# A minibinder against a Clostridium DUF1259 protein

The target is a DUF1259 domain-containing protein from Clostridium, and the sequence used here may be just one domain of it. The site is mostly helical and brings together the start of the chain and a stretch near its end.

Target sequence: MCVGFASILGSNILVNQNGVCVVGFIRNLNVEILGRRTRSPLSIGSRFSYENPDRNGRTLNLGEVVLLQNEVNDFVSALRRCGIIVTSINSRWLFDDPRLVYVNFESIDCPLDFARKVAQALRTIRC

Starting minibinder, 84 residues: GSEEKRERANKEALKNAAEALKKALSKDPKIKIDSKYYAAKAVAIVEEYPKAVPLSIKKQLGAFAKKNHSKKMANLWLKVLGLN

Structure prediction before any mutation:
Amino acid sequence: MCVGFASILGSNILVNQNGVCVVGFIRNLNVEILGRRTRSPLSIGSRFSYENPDRNGRTLNLGEVVLLQNEVNDFVSALRRCGIIVTSINSRWLFDDPRLVYVNFESIDCPLDFARKVAQALRTIRC
Amino acid sequence: GSEEKRERANKEALKNAAEALKKALSKDPKIKIDSKYYAAKAVAIVEEYPKAVPLSIKKQLGAFAKKNHSKKMANLWLKVLGLN
């Protein structure tokens, strides 16, 4: 299950333990914070998880995707077309360049179906 | 009952994976996502019911993994498939 979740989301497995699967990827963005180049997953990382399956195999699914400002509306619209609940849209760093925006989202769904829907939404991100 | 329904769903998922794997070389991004989705569903069946999945399908899933993933991820797939 977790290897397939990671595969669909183009991600590495970060946690696969105690009924929790967490996967993530780093975007190849050229970003500075306080004038310093950053490659940290804290800045340019996106993460997705599933846990706590019900009798029908539906899990609690969570996601966070880092975006440039001009990518936000199309990504959010794609998530909403799939019925995924968007929970926050926010900046995180005071002195980032370019400006980073984080979109958080959640659903109750079969985890591979959630992954497929998010992967479709990630197609809005070309660069 | 419920076992029969599950076996039917598993057979359908394996059929869908076999069809999707034939299209694995597509350059269409939507088809690529669907191929990973159906392959992932088949791998999930292997994890839960390893004897219910033919060796030929396991080998096709292994080949798909090697072609479409990093070496580290492909090795995780091969381990789950029982191919290493």

One side of the site holds target Met1, Val3, Gly4, Ser7 and Ile8, with Ser11 and Ile13 nearby. The other holds target Leu112, Asp113, Arg116 and Arg123. The binder meets them with helix 2, helix 4 and a loop. All structures and binding effects here are computed rather than measured, and may be mistaken. Each trial is compared with the reference, the highest-ranked design up to that point.

## Helix 2 and its target neighbours

Trial 1 combines p.Ala44Asn and p.Glu47Met in binder helix 2, and predicted binding is essentially unchanged. In the reference, Ala44 rests against target Met1 and Glu47 hydrogen-bonds to that residue's backbone. Met47 only grazes Met1, but Asn44 keeps the alanine's contact and makes its own hydrogen bond to the same backbone. One polar side chain may be standing in for another. Neither substitution is kept.

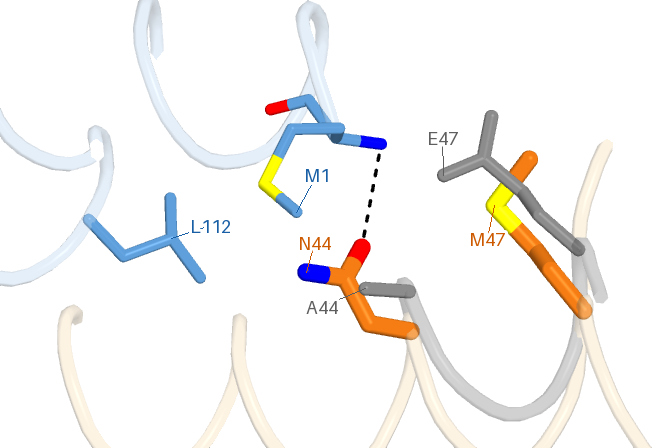
Substitutions p.Ala44Asn and p.Glu47Met with target Met1 and Leu112, showing old side chains in gray, new ones in orange and target residues in blue. Throughout, dashed lines are the polar contacts of just the one model drawn; the discussion ignores those that don't recur across predictions.

Trial 2 pairs p.Asp34Glu with p.Tyr37Ile, and the predicted effect is strongly negative. Binder Asp34 forms a salt bridge with target Arg116, whereas the longer Glu34 hardly meets it despite having the same charge. Tyr37 lies against target Ile8, Leu112, Asp113 and Arg116 and hydrogen-bonds to Asp113. Isoleucine, shorter and without a hydroxyl, retains only Ile8 and Arg116. Binder Ile33 also loses its contacts, and a new salt bridge from binder Lys41 to target Asp113 evidently does not compensate. Either substitution could be responsible, and both are dropped.

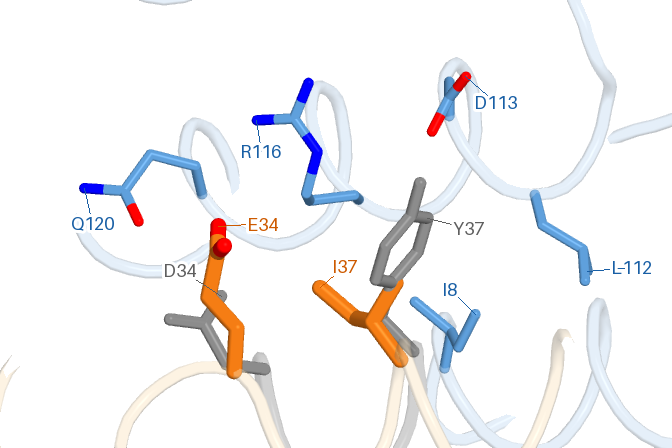
Substitutions p.Asp34Glu and p.Tyr37Ile with target Ile8, Leu112, Asp113, Arg116 and Gln120.

With p.Tyr37Lys in helix 2 and p.Val80Leu in helix 4, trial 3 is much less likely to bind, by the model. The variant cannot be placed reliably on the target, so its contacts are unknown. Lysine lacks the broad ring with which Tyr37 spans both sides of the site, and it would bring positive charge near target Arg116. That is a plausible cause, but the larger leucine replacing Val80 beside target Val3 may contribute too. The reference stands.

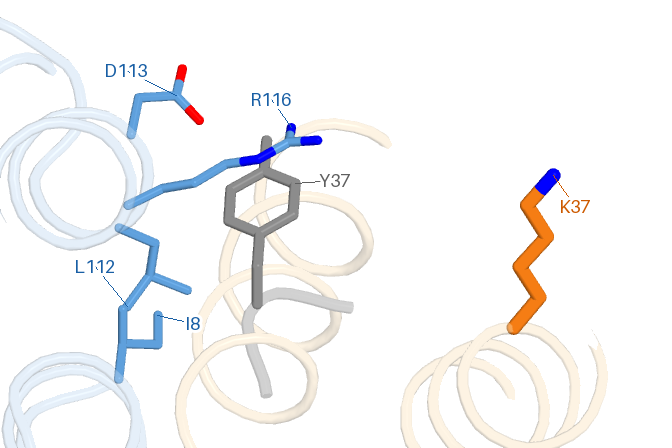
Substitution p.Tyr37Lys, overlaid on the reference pose, with target Ile8, Leu112, Asp113 and Arg116.

## The margins of the interface

Trial 4 introduces p.Lys23Leu in helix 1, with a positive predicted effect. Neither side chain stays in touch with the target, so direct contact does not explain the gain. Elsewhere, binder Asp34 adds a salt bridge to target Arg123 and lies against Arg116, and the backbone of binder Ile33 hydrogen-bonds to Arg123. Ile33 lets go of target Ala119 and Gln120, and binder Lys41 leaves Leu112. Leucine might steady the binder's fold and alter how helix 2 sits. This variant becomes the reference.

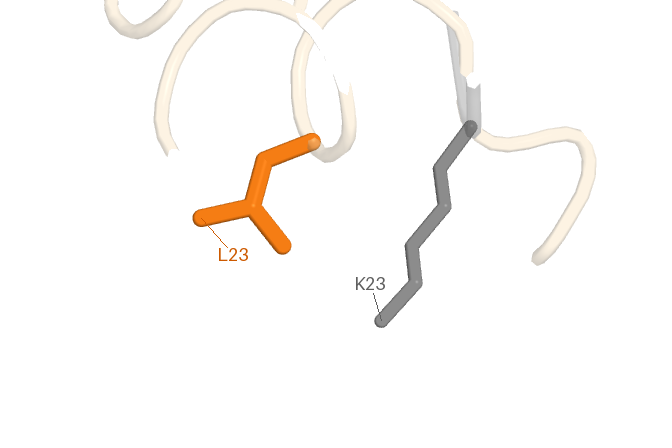
Substitution p.Lys23Leu, with the earlier binder overlaid on the new pose and no target residue near enough to draw.

Trial 5 places p.Lys30Ile in helix 2, and the design is less likely to bind, by the model. Position 30 makes no lasting contact with either side chain, but nearby binder Ile33 stops resting against target Arg123. Isoleucine, which branches close to the backbone, may disturb this end of the helix. Lys30 stays.

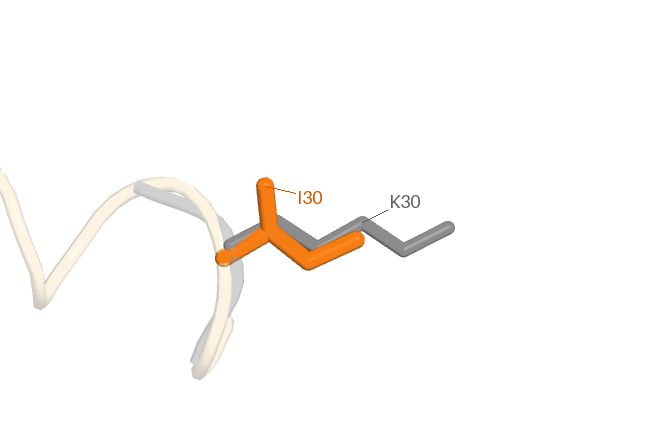
Substitution p.Lys30Ile, with no target residue close enough to appear.

## Around the target's N-terminal helix

In trial 6, p.Leu76Gln in helix 4 has a neutral predicted effect. Binder Leu76 sits against target Val3, while the polar glutamine only brushes Val3 and Ile13. The leucine's hydrophobic contact therefore seems to contribute little. The reference is unchanged.

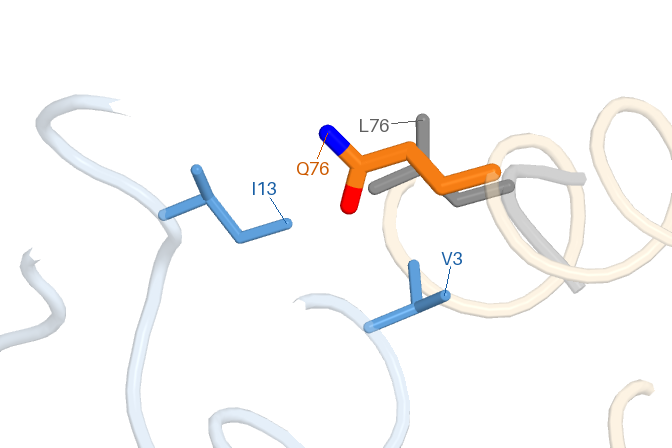
Substitution p.Leu76Gln with target Val3 and Ile13.

Trial 7 makes p.Trp77Tyr, also in helix 4, and the variant is about as likely to bind as the reference, by the model. Binder Trp77 covers target Val3, Gly4 and Ser7 and hydrogen-bonds to Ser7. Tyrosine still meets Val3 and Ser7 but gives up Gly4 and the hydrogen bond. A smaller aromatic ring appears sufficient in this design, though it offers no advantage and Trp77 remains.

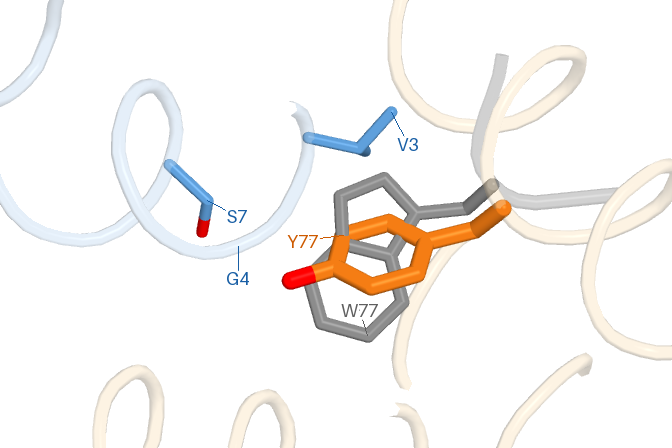
Substitution p.Trp77Tyr with target Val3, Gly4 and Ser7.

For p.Glu47Leu in trial 8, the predicted effect is strongly negative. Leucine's side chain cannot make the hydrogen bond that Glu47 offers to the backbone of target Met1, and it scarcely reaches that residue. Binder Trp77 also loses its hydrogen bond to target Ser7. Methionine at position 47 is tolerated in trial 1, but there Asn44 supplies a replacement bond. Together, the trials suggest that the target's N-terminus needs a polar partner. Glu47 is retained.

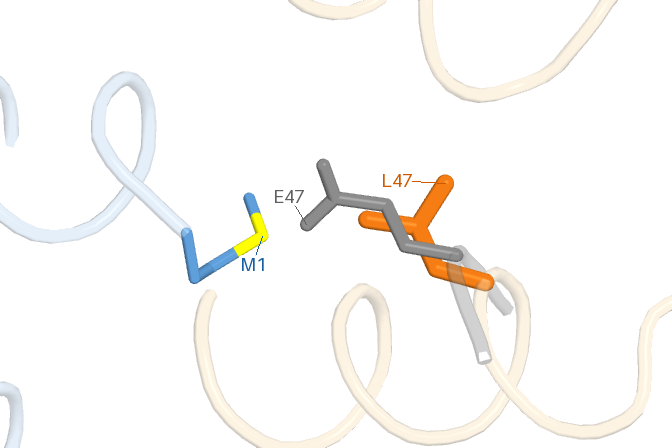
Substitution p.Glu47Leu with target Met1.

## The rim and the outer surface

Trial 9 tests p.Tyr38Val in helix 2, which leaves the design far less likely to bind, by the model. Binder Tyr38 only skims target Arg116, yet the valine variant has no dependable placement on the target. So light a contact does not explain the loss. The ring may support the binder's own structure, or valine's weak helix preference may unsettle the turn carrying Tyr37. The substitution is discarded.

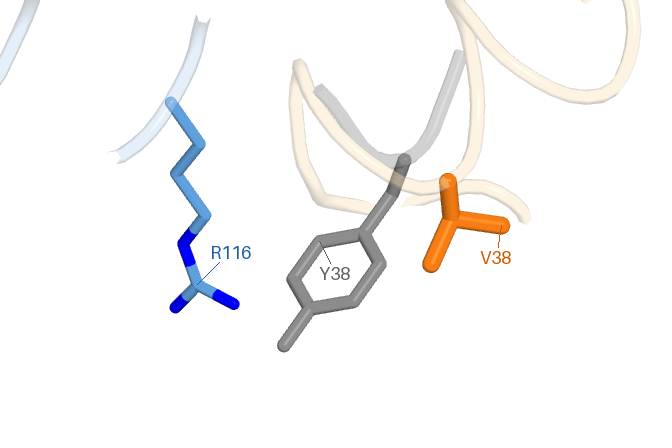
Substitution p.Tyr38Val with target Arg116.

Trial 10 reverses a charge in helix 1 with p.Glu7Lys, and the prediction is about the same. Neither residue engages the target, which probably explains why either charge is acceptable. Binder Glu7 stays.

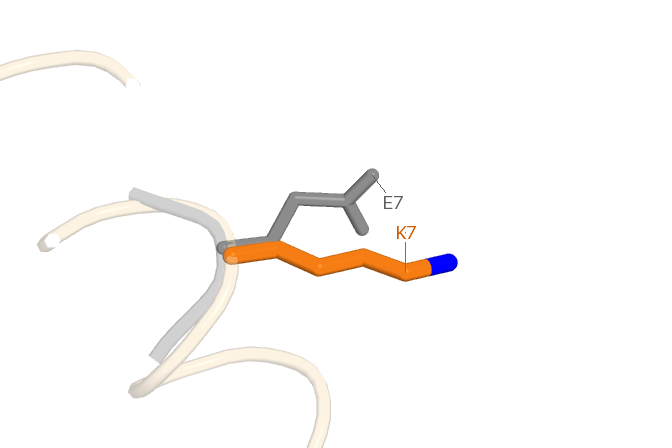
Substitution p.Glu7Lys, with no target residue within drawing range.

## The surface formed by target Val3 and Ser7

The predicted effect of p.Val80Ala in trial 11 is neutral. In the current reference, this helix 4 valine makes only glancing contact with target Val3, and the smaller alanine loses it. Meanwhile, the hydrogen bond to target Ser7 passes from binder Trp77 to binder His69. Position 80 appears peripheral, and the substitution is not carried forward.

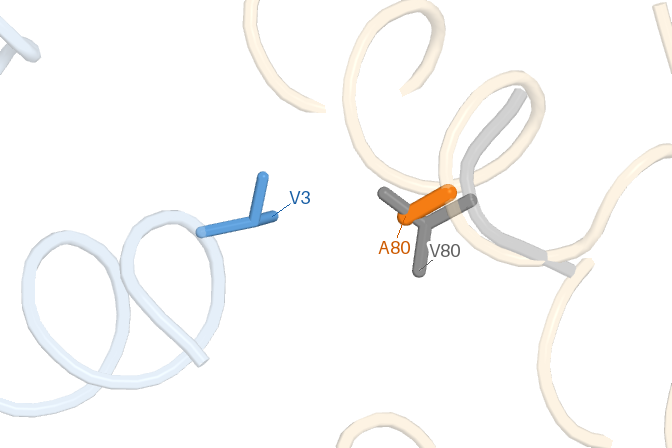
Substitution p.Val80Ala with target Val3.

Trial 12 combines p.His69Phe in the loop with p.Leu76Gln in helix 4, and the result is more likely to bind, by the model. Binder His69 is only marginally in contact with target Ser7, whereas the more hydrophobic phenylalanine ring settles against it. Gln76 again brushes target Val3 and Ile13. Binder Val80 closes on Val3, and Asp34 loses its salt bridge to target Arg123. Because p.Leu76Gln alone is neutral on this same reference, Phe69 is the likelier source of the gain, although the two could act together. Both enter the new reference.

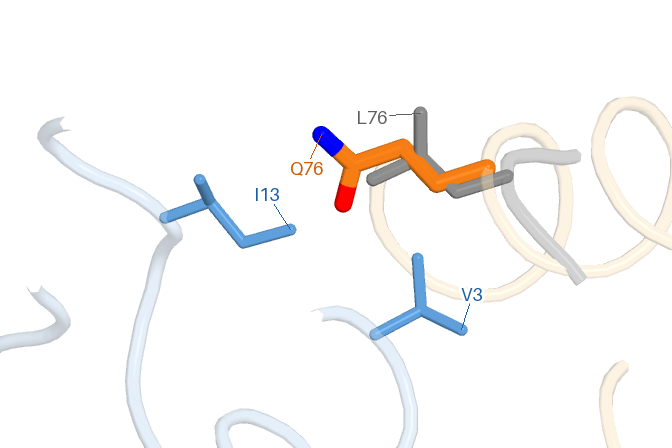
Substitution p.Leu76Gln with target Val3 and Ile13.

Trial 13 repeats p.Trp77Tyr on this reference, and the predicted effect is strongly negative. Like the tryptophan, Tyr77 lies against target Val3 and Ser7 and hydrogen-bonds to Ser7, so the contacts do not account for the drop. The background differs from trial 7 by Phe69 and Gln76, and the larger ring may matter more beside these neighbours. A substitution tolerated in one design need not be tolerated in the next. Trp77 is kept.

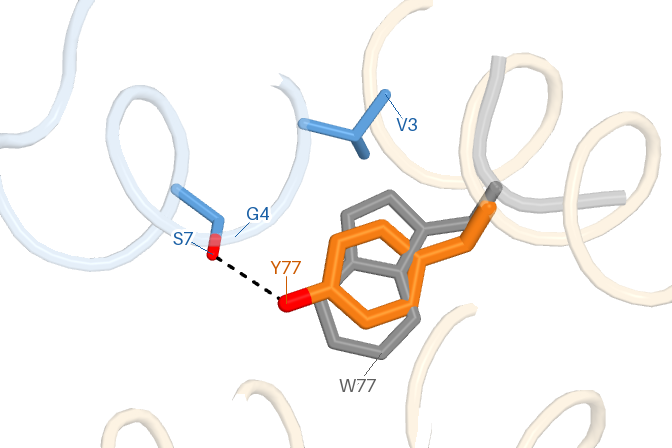
Substitution p.Trp77Tyr with target Val3, Gly4 and Ser7.

## Along helix 2 and across to helix 4

With p.Ala40Leu, trial 14 is far less likely to bind, by the model. Binder Ala40 nestles among target Gly4, Ile8 and Leu112, and the leucine variant finds no trustworthy bound position. Glycine has no side chain, so it lets helix 2 approach very closely. There is probably room for a methyl group here, while leucine would force the helices apart. Ala40 stays.

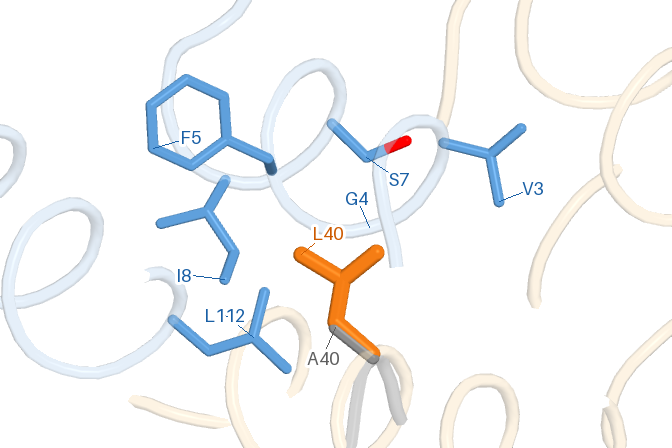
Substitution p.Ala40Leu, overlaid on the reference pose, with target Val3, Gly4, Phe5, Ser7, Ile8 and Leu112.

Trial 15 makes p.Val43Leu one helical turn further along, and the predicted effect is positive. Binder Val43 falls just short of full contact with target Val3, and the longer leucine reaches it. Binder Gln76 also settles against Val3, while the backbone hydrogen bond from Ile33 to target Arg123 disappears. Unlike position 40, this position seems to have a gap that a larger hydrophobic side chain can fill. Leu43 joins the reference.

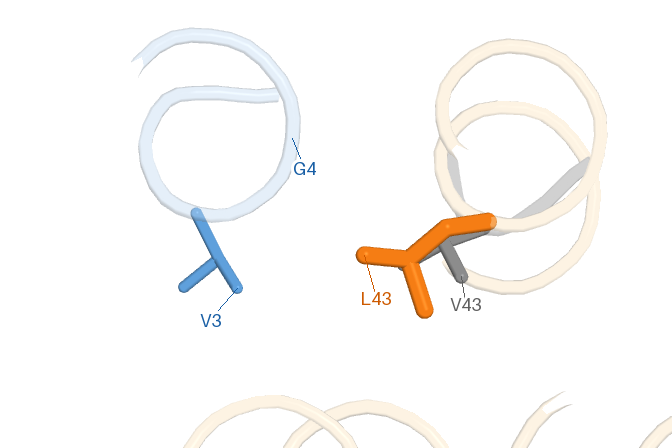
Substitution p.Val43Leu with target Val3 and Gly4.

Trial 16 pairs p.Tyr37Arg with p.Phe69Ile, for a large negative predicted effect. Binder Arg37 forms a salt bridge with target Asp113, but it puts positive charge beside Arg116 and gives up the tyrosine's contacts with Ile8 and Leu112. Ile69 still meets target Ser7. The contacts point mainly to position 37, where repulsion and lost hydrophobic contact may outweigh the salt bridge, but a cost from losing the Phe69 ring cannot be excluded. Both substitutions are dropped.

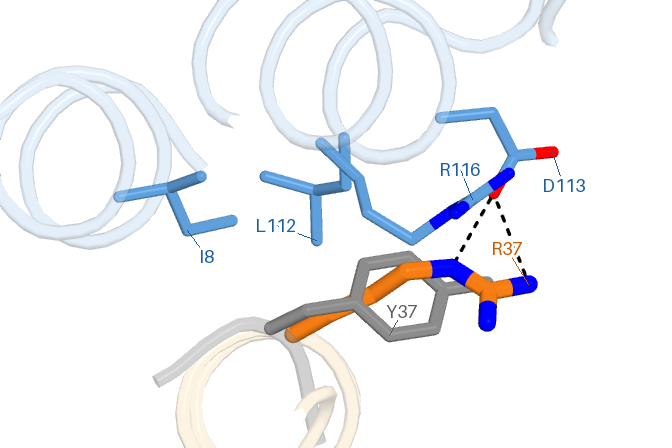
Substitution p.Tyr37Arg with target Ile8, Leu112, Asp113 and Arg116.

In trial 17, p.Ile33Leu makes no appreciable difference to predicted binding. Binder Ile33 leans against target Arg123, while Leu33 meets it through a backbone hydrogen bond instead. This edge of the interface seems to accept either arrangement, and Ile33 remains.

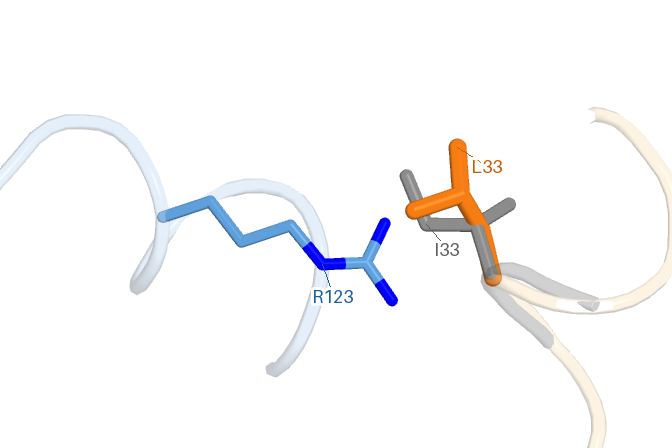
Substitution p.Ile33Leu with target Arg123.

Trial 18 lengthens a helix 4 side chain with p.Val80Ile, and the predicted effect is neutral. Both residues rest against target Val3, and the extra carbon finds no new partner. As with alanine in trial 11, this fits a peripheral role for position 80. Val80 stays.

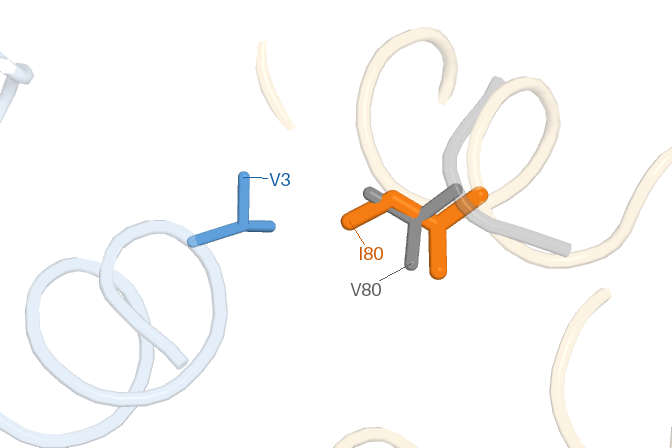
Substitution p.Val80Ile with target Val3.

## What the target wants from a binder

The best design is that of trial 15, which carries p.Lys23Leu, p.Val43Leu, p.His69Phe and p.Leu76Gln. By the model, it is far more likely to bind than the starting design, and its interface is predicted with confidence.

Final sequence: GSEEKRERANKEALKNAAEALKLALSKDPKIKIDSKYYAAKALAIVEEYPKAVPLSIKKQLGAFAKKNFSKKMANQWLKVLGLN

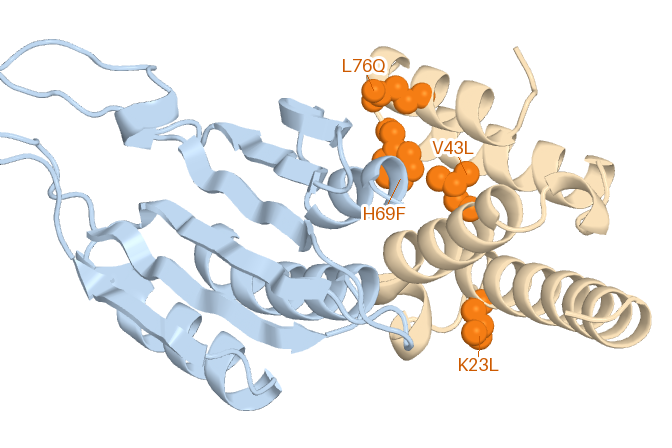
The final complex, with the target in pale blue, the binder in pale orange and side chains that differ from the start as orange spheres.

On binder helix 2, the predictions favor tyrosine at position 37, where it spans target Ile8 and Leu112 and the charged pair Asp113 and Arg116. Every variant replacing it fares far worse, though each also carries another substitution. Beside it, they favor Asp34 for a salt bridge to target Arg116 and a small alanine at position 40 against target Gly4. The backbone of target Met1 appears to need a hydrogen-bonding partner, which Glu47 provides, with Ala44 alongside.

Around target Val3 and Ser7, the predictions favor hydrophobic and aromatic cover from binder Leu43, Phe69 and Trp77, with the tryptophan also hydrogen-bonding to Ser7. Binder positions 33, 76 and 80 allow some variation. Leu23, Lys30 and Tyr38 are preferred to the alternatives tried, despite little or no target contact.

The predictions argue against bulk at position 40, a positive charge or a shorter aliphatic side chain at position 37, a nonpolar residue at position 47 without a replacement hydrogen bond, and tyrosine at position 77 once Phe69 and Gln76 are in place.